Biochemist: This site on a bacterial carrier domain-containing protein mixes greasy helical side chains with acidic and other polar groups. How does a nanobody cover the former without burying the latter unpartnered?

The target sequence is: MTTEQAHSPRAISVDEALAWVAEMFEEPRENVQAATPRDEIPAWDSLGQLVLMAQLDERFGIRLTEAELPGLKSVQDILDVLQRHDRLTDGSLRTSA

The starting nanobody is: QVQLQESGGGLVQAGGSLRLSCAASGRTFSILVMGWFRQAPGKEREFVATVRVSDGRTVYADFVKGRFTLSRDNAKNMVYLQMNSLKPEDTAVYYCGADGLGGPRSPGSLYNYWGQGTQVTVSS

Structural biologist: Every structure and effect on binding here is a computer's prediction, not a measurement. Numbering runs sequentially along each chain, without an antibody scheme. Each mutant is built on and compared with the template, the best design so far. Initially that is the starting nanobody, which has no reliable docked position.

Biochemist: What does p.Asp99Leu do, in the binder's CDR3 loop?

Structural biologist: Asp99 has no dependable contacts to begin with. Replacing its charge with a hydrophobic branch is predicted to impair binding. The mutant's placement is also uncertain, so contacts offer no explanation.

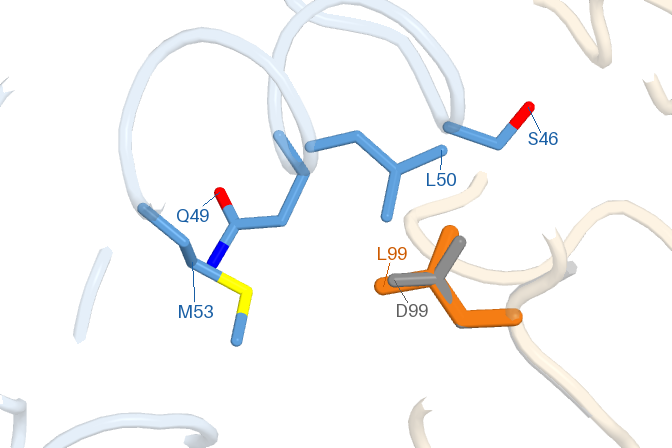
The p.Asp99Leu change near target Ser46, Gln49, Leu50 and Met53, with the old binder overlaid on the new pose; old side chains are gray, new ones orange and target residues blue. Each close-up shows one of several predicted models, with close polar atoms joined by dashes; the discussion ignores those that don't recur across predictions.

Biochemist: And p.Arg105Tyr, in the same loop?

Structural biologist: Arg105 has no established partner either. The calculation disfavors exchanging its positive charge for an aromatic ring, and the nanobody still finds no definite position.

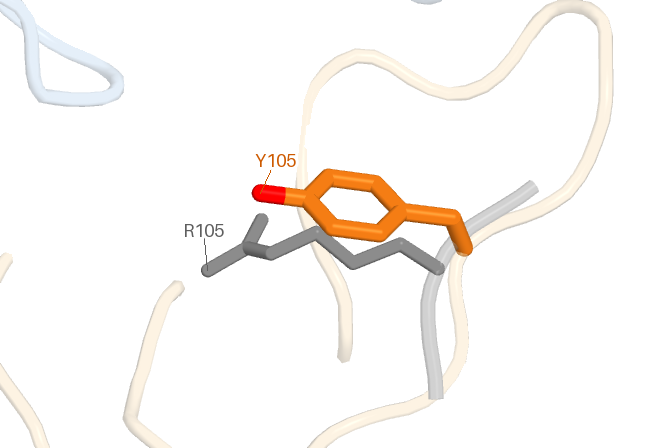
The p.Arg105Tyr change, with the old binder overlaid on the new pose and no target residue close enough to draw.

Biochemist: What about p.Val33Tyr, in CDR1?

Structural biologist: What Val33 touches in this template is unknown. The much larger tyrosine is computed to be unfavorable, though the docking is too doubtful to say why.

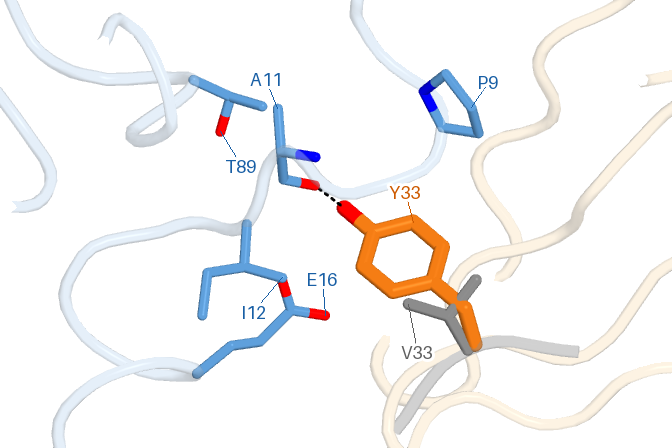
The p.Val33Tyr change near target Pro9, Ala11, Ile12, Glu16 and Thr89, with the old binder overlaid on the new pose.

Biochemist: How does p.Asp99Val compare?

Structural biologist: It replaces the same unplaced aspartate with a shorter hydrophobic side chain. Like leucine, valine is predicted to be deleterious, and no trustworthy interface emerges.

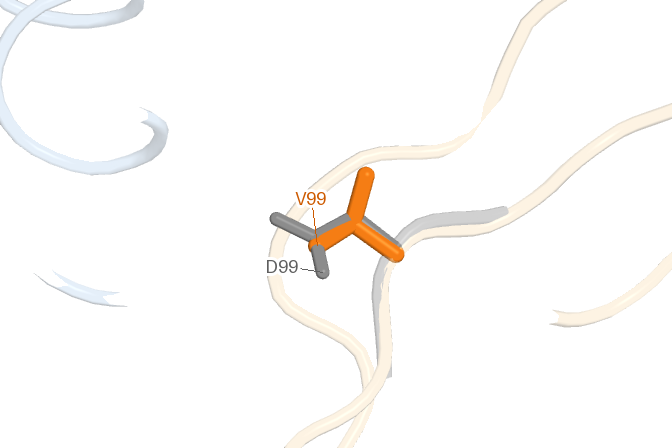
The p.Asp99Val change, with the old binder overlaid on the new pose and no target residue within drawing range.

Biochemist: What happens with p.Leu110Arg, in CDR3?

Structural biologist: Leu110 has no assignable contacts at this stage. A positive charge there is disfavored by the calculation, and the complex stays unresolved.

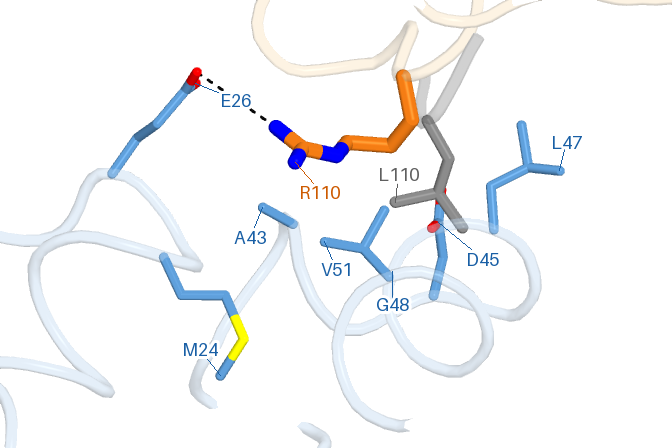
The p.Leu110Arg change near target Met24, Glu26, Asp45 and Leu47, with the old binder overlaid on the new pose.

Biochemist: And p.Asp99Leu together with p.Gly108Leu?

Structural biologist: Neither original CDR3 residue has a known partner. The pair is predicted to impair binding. Docking remains uncertain, and since Leu99 is already unfavorable alone, we learn little about position 108.

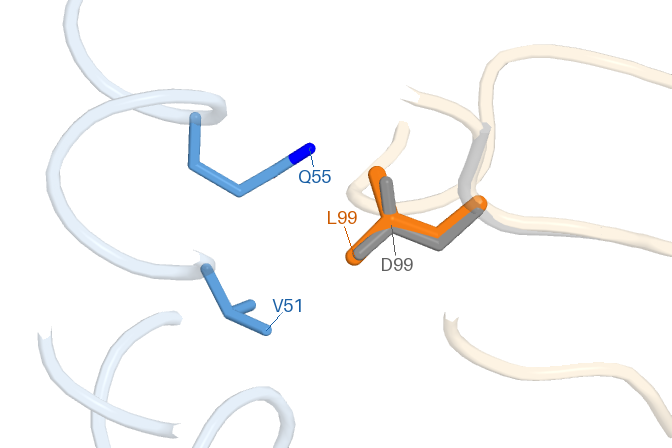
The p.Asp99Leu change of the double mutant near target Val51 and Gln55, with the old binder overlaid on the new pose.

Biochemist: What about p.Thr50Ala in CDR2 with p.Ser106Pro in CDR3?

Structural biologist: Neither Thr50 nor Ser106 can be placed against the target. Together the changes are predicted to improve binding greatly, and this mutant becomes the template. It has a credible pose, with binder Ala50 grazing target Leu47 and Leu50, while Pro106 makes no consistent contact. Alanine may leave room for those leucines, and proline may stiffen the loop, but neither change can be credited separately.

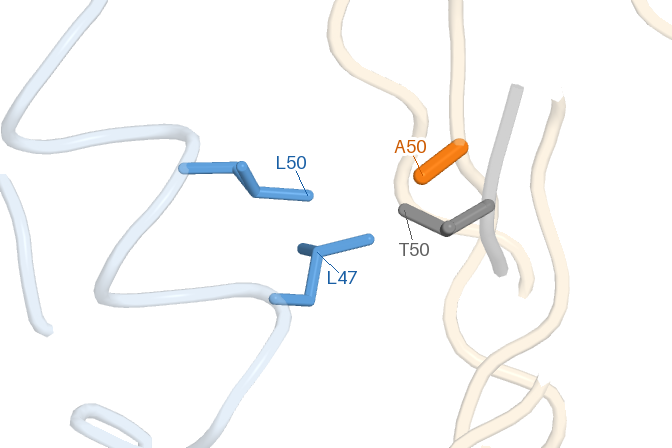
The p.Thr50Ala change beside target Leu47 and Leu50.

Biochemist: On that template, what does p.Leu110Glu do?

Structural biologist: Binder Leu110 now lies against target Gln49, Leu50, Glu66, Leu69 and Pro70. Glutamate is computed to be favorable and is carried forward. It forms a salt bridge with target Arg38 and rests against Ser46 and Gln49. Pairing with that positive charge probably outweighs the lost hydrophobic packing. The earlier arginine result fits this idea, although it comes from an undocked design.

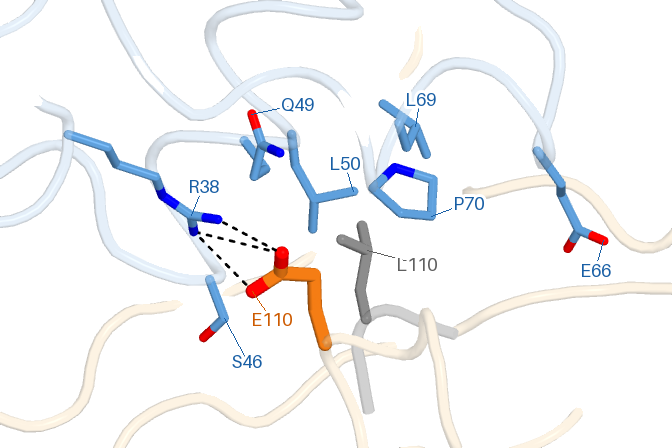
The p.Leu110Glu change among target Arg38, Ser46, Gln49, Leu50, Glu66, Leu69 and Pro70.

Biochemist: And its neighbor, with p.Tyr111Lys?

Structural biologist: Binder Tyr111 hydrogen-bonds to the backbone of target Ser46 and packs against Ser46 and Leu50. Lysine is strongly disfavored by the calculation. The reliable pose disappears, plausibly because a flexible, charged chain is a poor substitute for a ring against leucine.

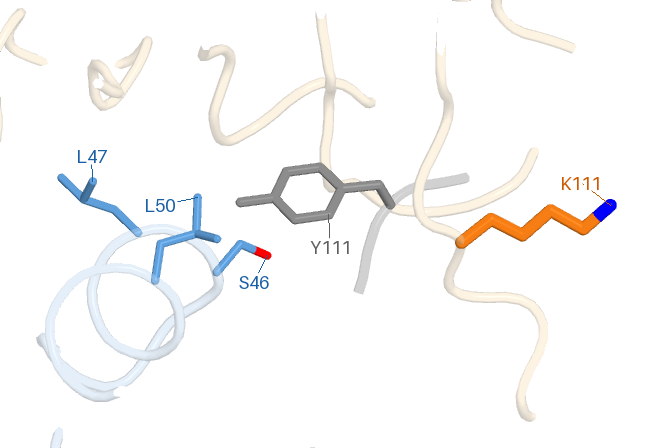
The p.Tyr111Lys change beside target Ser46, Leu47 and Leu50.

Biochemist: What about p.Gly108Thr?

Structural biologist: Binder Gly108 only brushes target Pro70. The change is predicted to be beneficial, so it joins the template. Thr108 itself makes just glancing contact with target Glu66, Ala67 and Pro70, but binder Ser109 gains a hydrogen bond to Glu66, and Glu110 one to target Gln49. Threonine may restrict the loop's backbone and so position its neighbors.

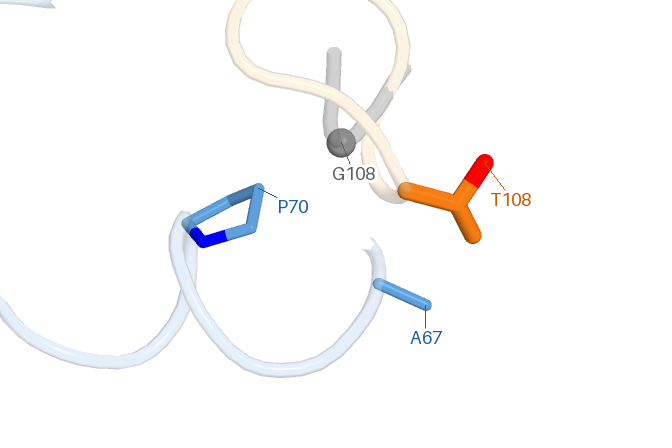
The p.Gly108Thr change beside target Ala67 and Pro70.

Biochemist: Back in CDR1, how does p.Val33Leu fare?

Structural biologist: Binder Val33 sits against target Leu47. Lengthening it is predicted to impair binding. Leu33 reaches both Ser46 and Leu47, but binder Arg52 and Tyr111 lose their hydrogen bonds to the backbone of target Ala43 and Ser46, respectively, and Glu110 no longer rests on Ser46. The extra bulk seems to disturb the surrounding fit.

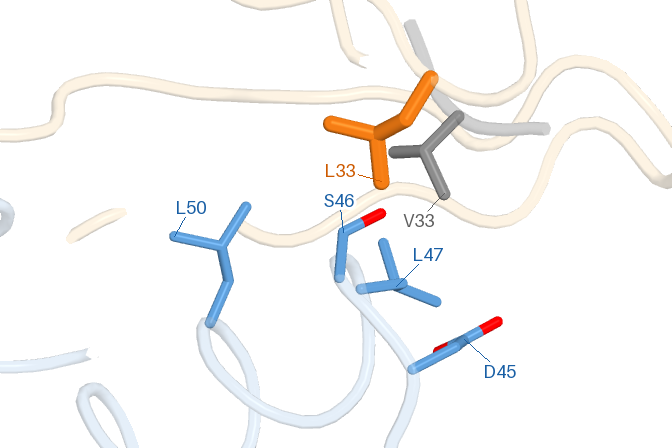
The p.Val33Leu change beside target Asp45, Ser46, Leu47 and Leu50.

Biochemist: And p.Asp99Ile?

Structural biologist: In this template, binder Asp99 lies against target Ser46 and hydrogen-bonds to it. Isoleucine is computed to be highly unfavorable. No dependable pose remains. A hydrocarbon side chain cannot make that bond, which is a likely cause, and leucine and valine are also disfavored here in the starting nanobody.

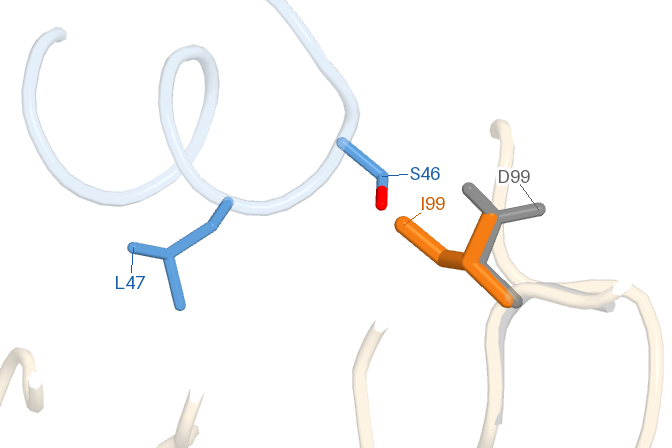
The p.Asp99Ile change near target Ser46 and Leu47, with the mutant overlaid on the template's pose.

Biochemist: What does p.Val51Phe do, in CDR2?

Structural biologist: The binder's Val51 makes only marginal contact with target Leu47. The change is predicted to be neutral, and the template keeps valine. Phenylalanine touches Leu47 just as lightly, suggesting that the larger ring adds no useful surface.

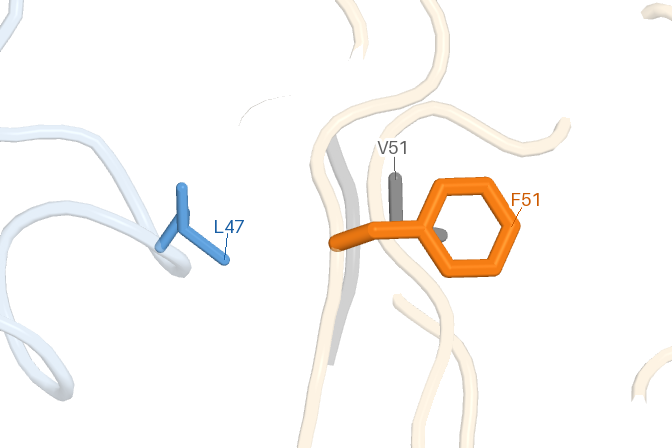
The p.Val51Phe change near target Leu47.

Biochemist: How about p.Val33Thr combined with p.Arg52Tyr?

Structural biologist: Both original binder residues press against target Leu47. Arg52 also forms a salt bridge with target Asp45 and a hydrogen bond to the Ala43 backbone. This mutant is predicted to be severely deleterious. Its docking becomes unreliable. Tyrosine cannot replace the charge pair, which could explain the result, but threonine also adds polarity beside Leu47, and the two effects cannot be separated.

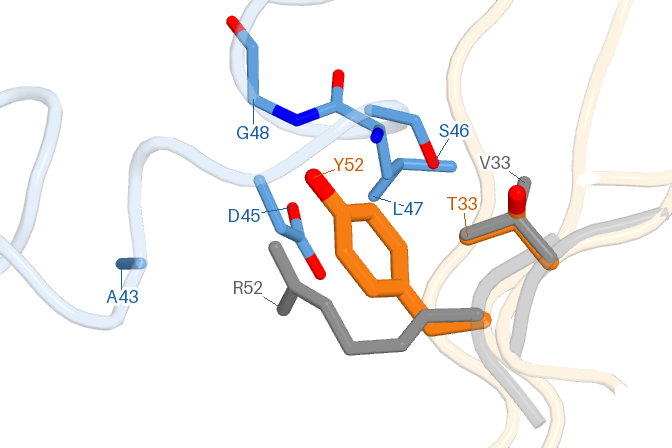
The p.Arg52Tyr and p.Val33Thr changes near target Ala43, Asp45, Ser46, Leu47 and Gly48, with the mutant overlaid on the template's pose.

Biochemist: What happens with p.Tyr111Phe?

Structural biologist: That removes the hydroxyl from the binder tyrosine that bonds to the target's Ser46 backbone and lies against Ser46 and Leu50. The calculation favors it, and Phe111 enters the template. The ring stays on Leu50, while binder Thr108 and Ser109 settle against target Ala67 and Glu66, respectively. There are costs: the Ser46 bond goes, Glu110 loses its bond to target Gln49, and binder Asp62 approaches the like-charged target Glu58. Taken with lysine, this suggests that the hydrophobic ring matters more than hydrogen bonding here.

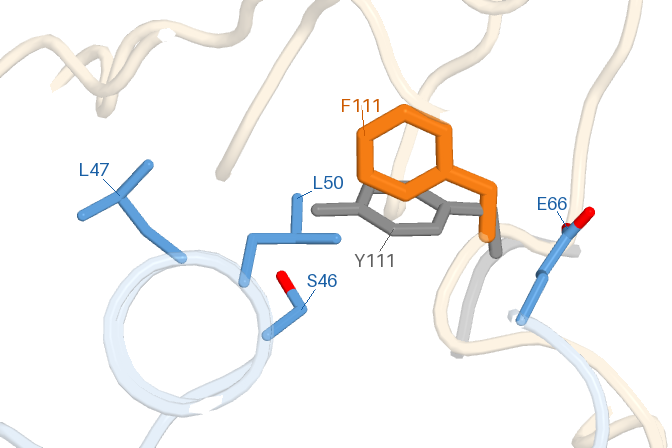
The p.Tyr111Phe change among target Ser46, Leu47, Leu50 and Glu66.

Biochemist: And p.Val33Ser?

Structural biologist: Binder Val33 still rests on target Leu47. Serine is predicted to leave binding about the same, so valine stays. Ser33 scarcely reaches Leu47, but binder Phe111 gains contact with target Ser46, and Asp62 is no longer close to Glu58. These shifts may offset one another. The position appears to tolerate shrinking better than growing.

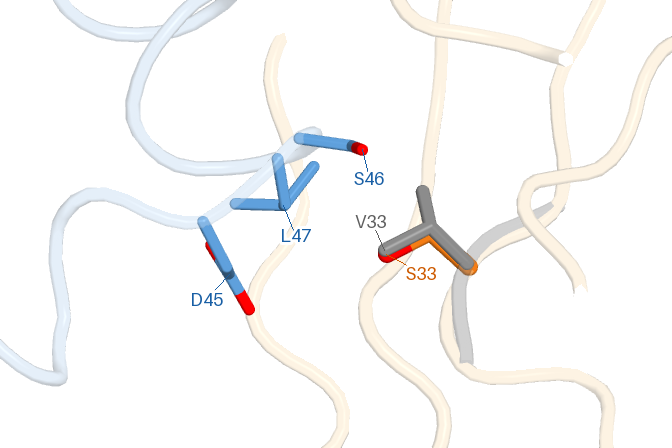
The p.Val33Ser change beside target Asp45, Ser46 and Leu47.

Biochemist: What about p.Asp99Leu with p.Glu110Asp?

Structural biologist: Binder Asp99 holds its hydrogen bond to target Ser46, while Glu110 pairs with target Arg38 and lies against Ser46, Gln49 and Leu69. The combination is predicted to impair binding sharply. The nanobody docks differently, with Leu99 against target Val51 and Asp110 just skimming target Leu47. Leucine cannot keep the hydrogen bond, and aspartate may be too short for the salt bridge, but their shares of the loss are unknown.

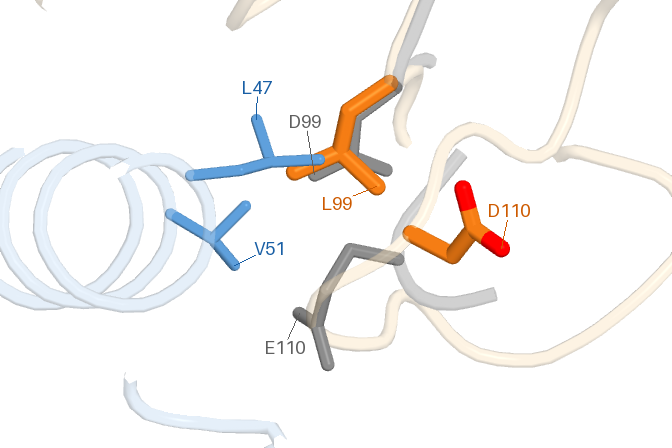
The p.Glu110Asp and p.Asp99Leu changes near target Leu47 and Val51, with the old binder overlaid on the new pose.

Biochemist: Which design comes out best overall?

Structural biologist: The template carrying p.Thr50Ala, p.Ser106Pro, p.Gly108Thr, p.Leu110Glu and p.Tyr111Phe. It is strongly favored over the starting nanobody by the calculation, and its interface is modelled with confidence.

Its sequence is: QVQLQESGGGLVQAGGSLRLSCAASGRTFSILVMGWFRQAPGKEREFVAAVRVSDGRTVYADFVKGRFTLSRDNAKNMVYLQMNSLKPEDTAVYYCGADGLGGPRPPTSEFNYWGQGTQVTVSS

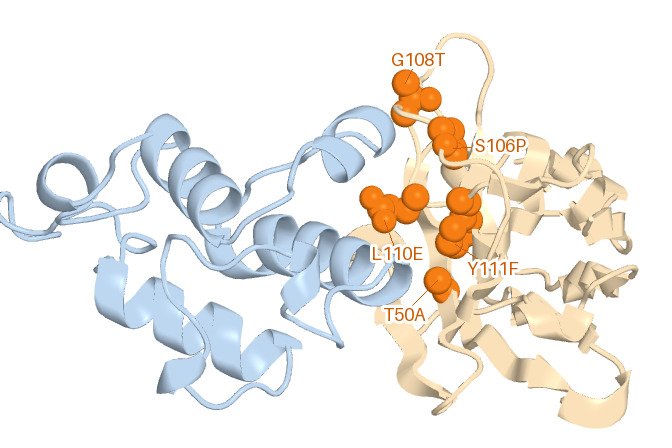
The whole final complex, with the target pale blue, the binder pale orange and side chains that differ from the start shown as orange spheres.

Biochemist: So what does this target want from a binder?

Structural biologist: The predictions favor a close-fitting hydrophobic cover for target Leu47, Leu50, Val51 and Met53. Binder Phe111 supplies a nonpolar ring against Leu50, supported by Val33, Val59 and framework Phe47. Ala50 and Pro106 are favored as a pair.

Around that patch, they favor matched polar partners: binder Glu110 for target Arg38, Asp99 for Ser46, and Ser109 for Glu66, with Thr108 resting on Ala67. Binder arginines meet the target's acids, Arg52 pairing with Asp45, Arg57 with Glu26, and framework Arg45 with Glu66, which also contacts binder Phe37. Several of these roles, including those of Arg45, Arg57, Phe47 and Val59, rest on the modelled structure alone. So does the possible repulsion between binder Asp62 and target Asp57 and Glu58.

The predictions argue against hydrophobic replacements for binder Asp99, extra bulk at 33, lysine at 111, and combined changes that give up the salt bridges at 52 or 110.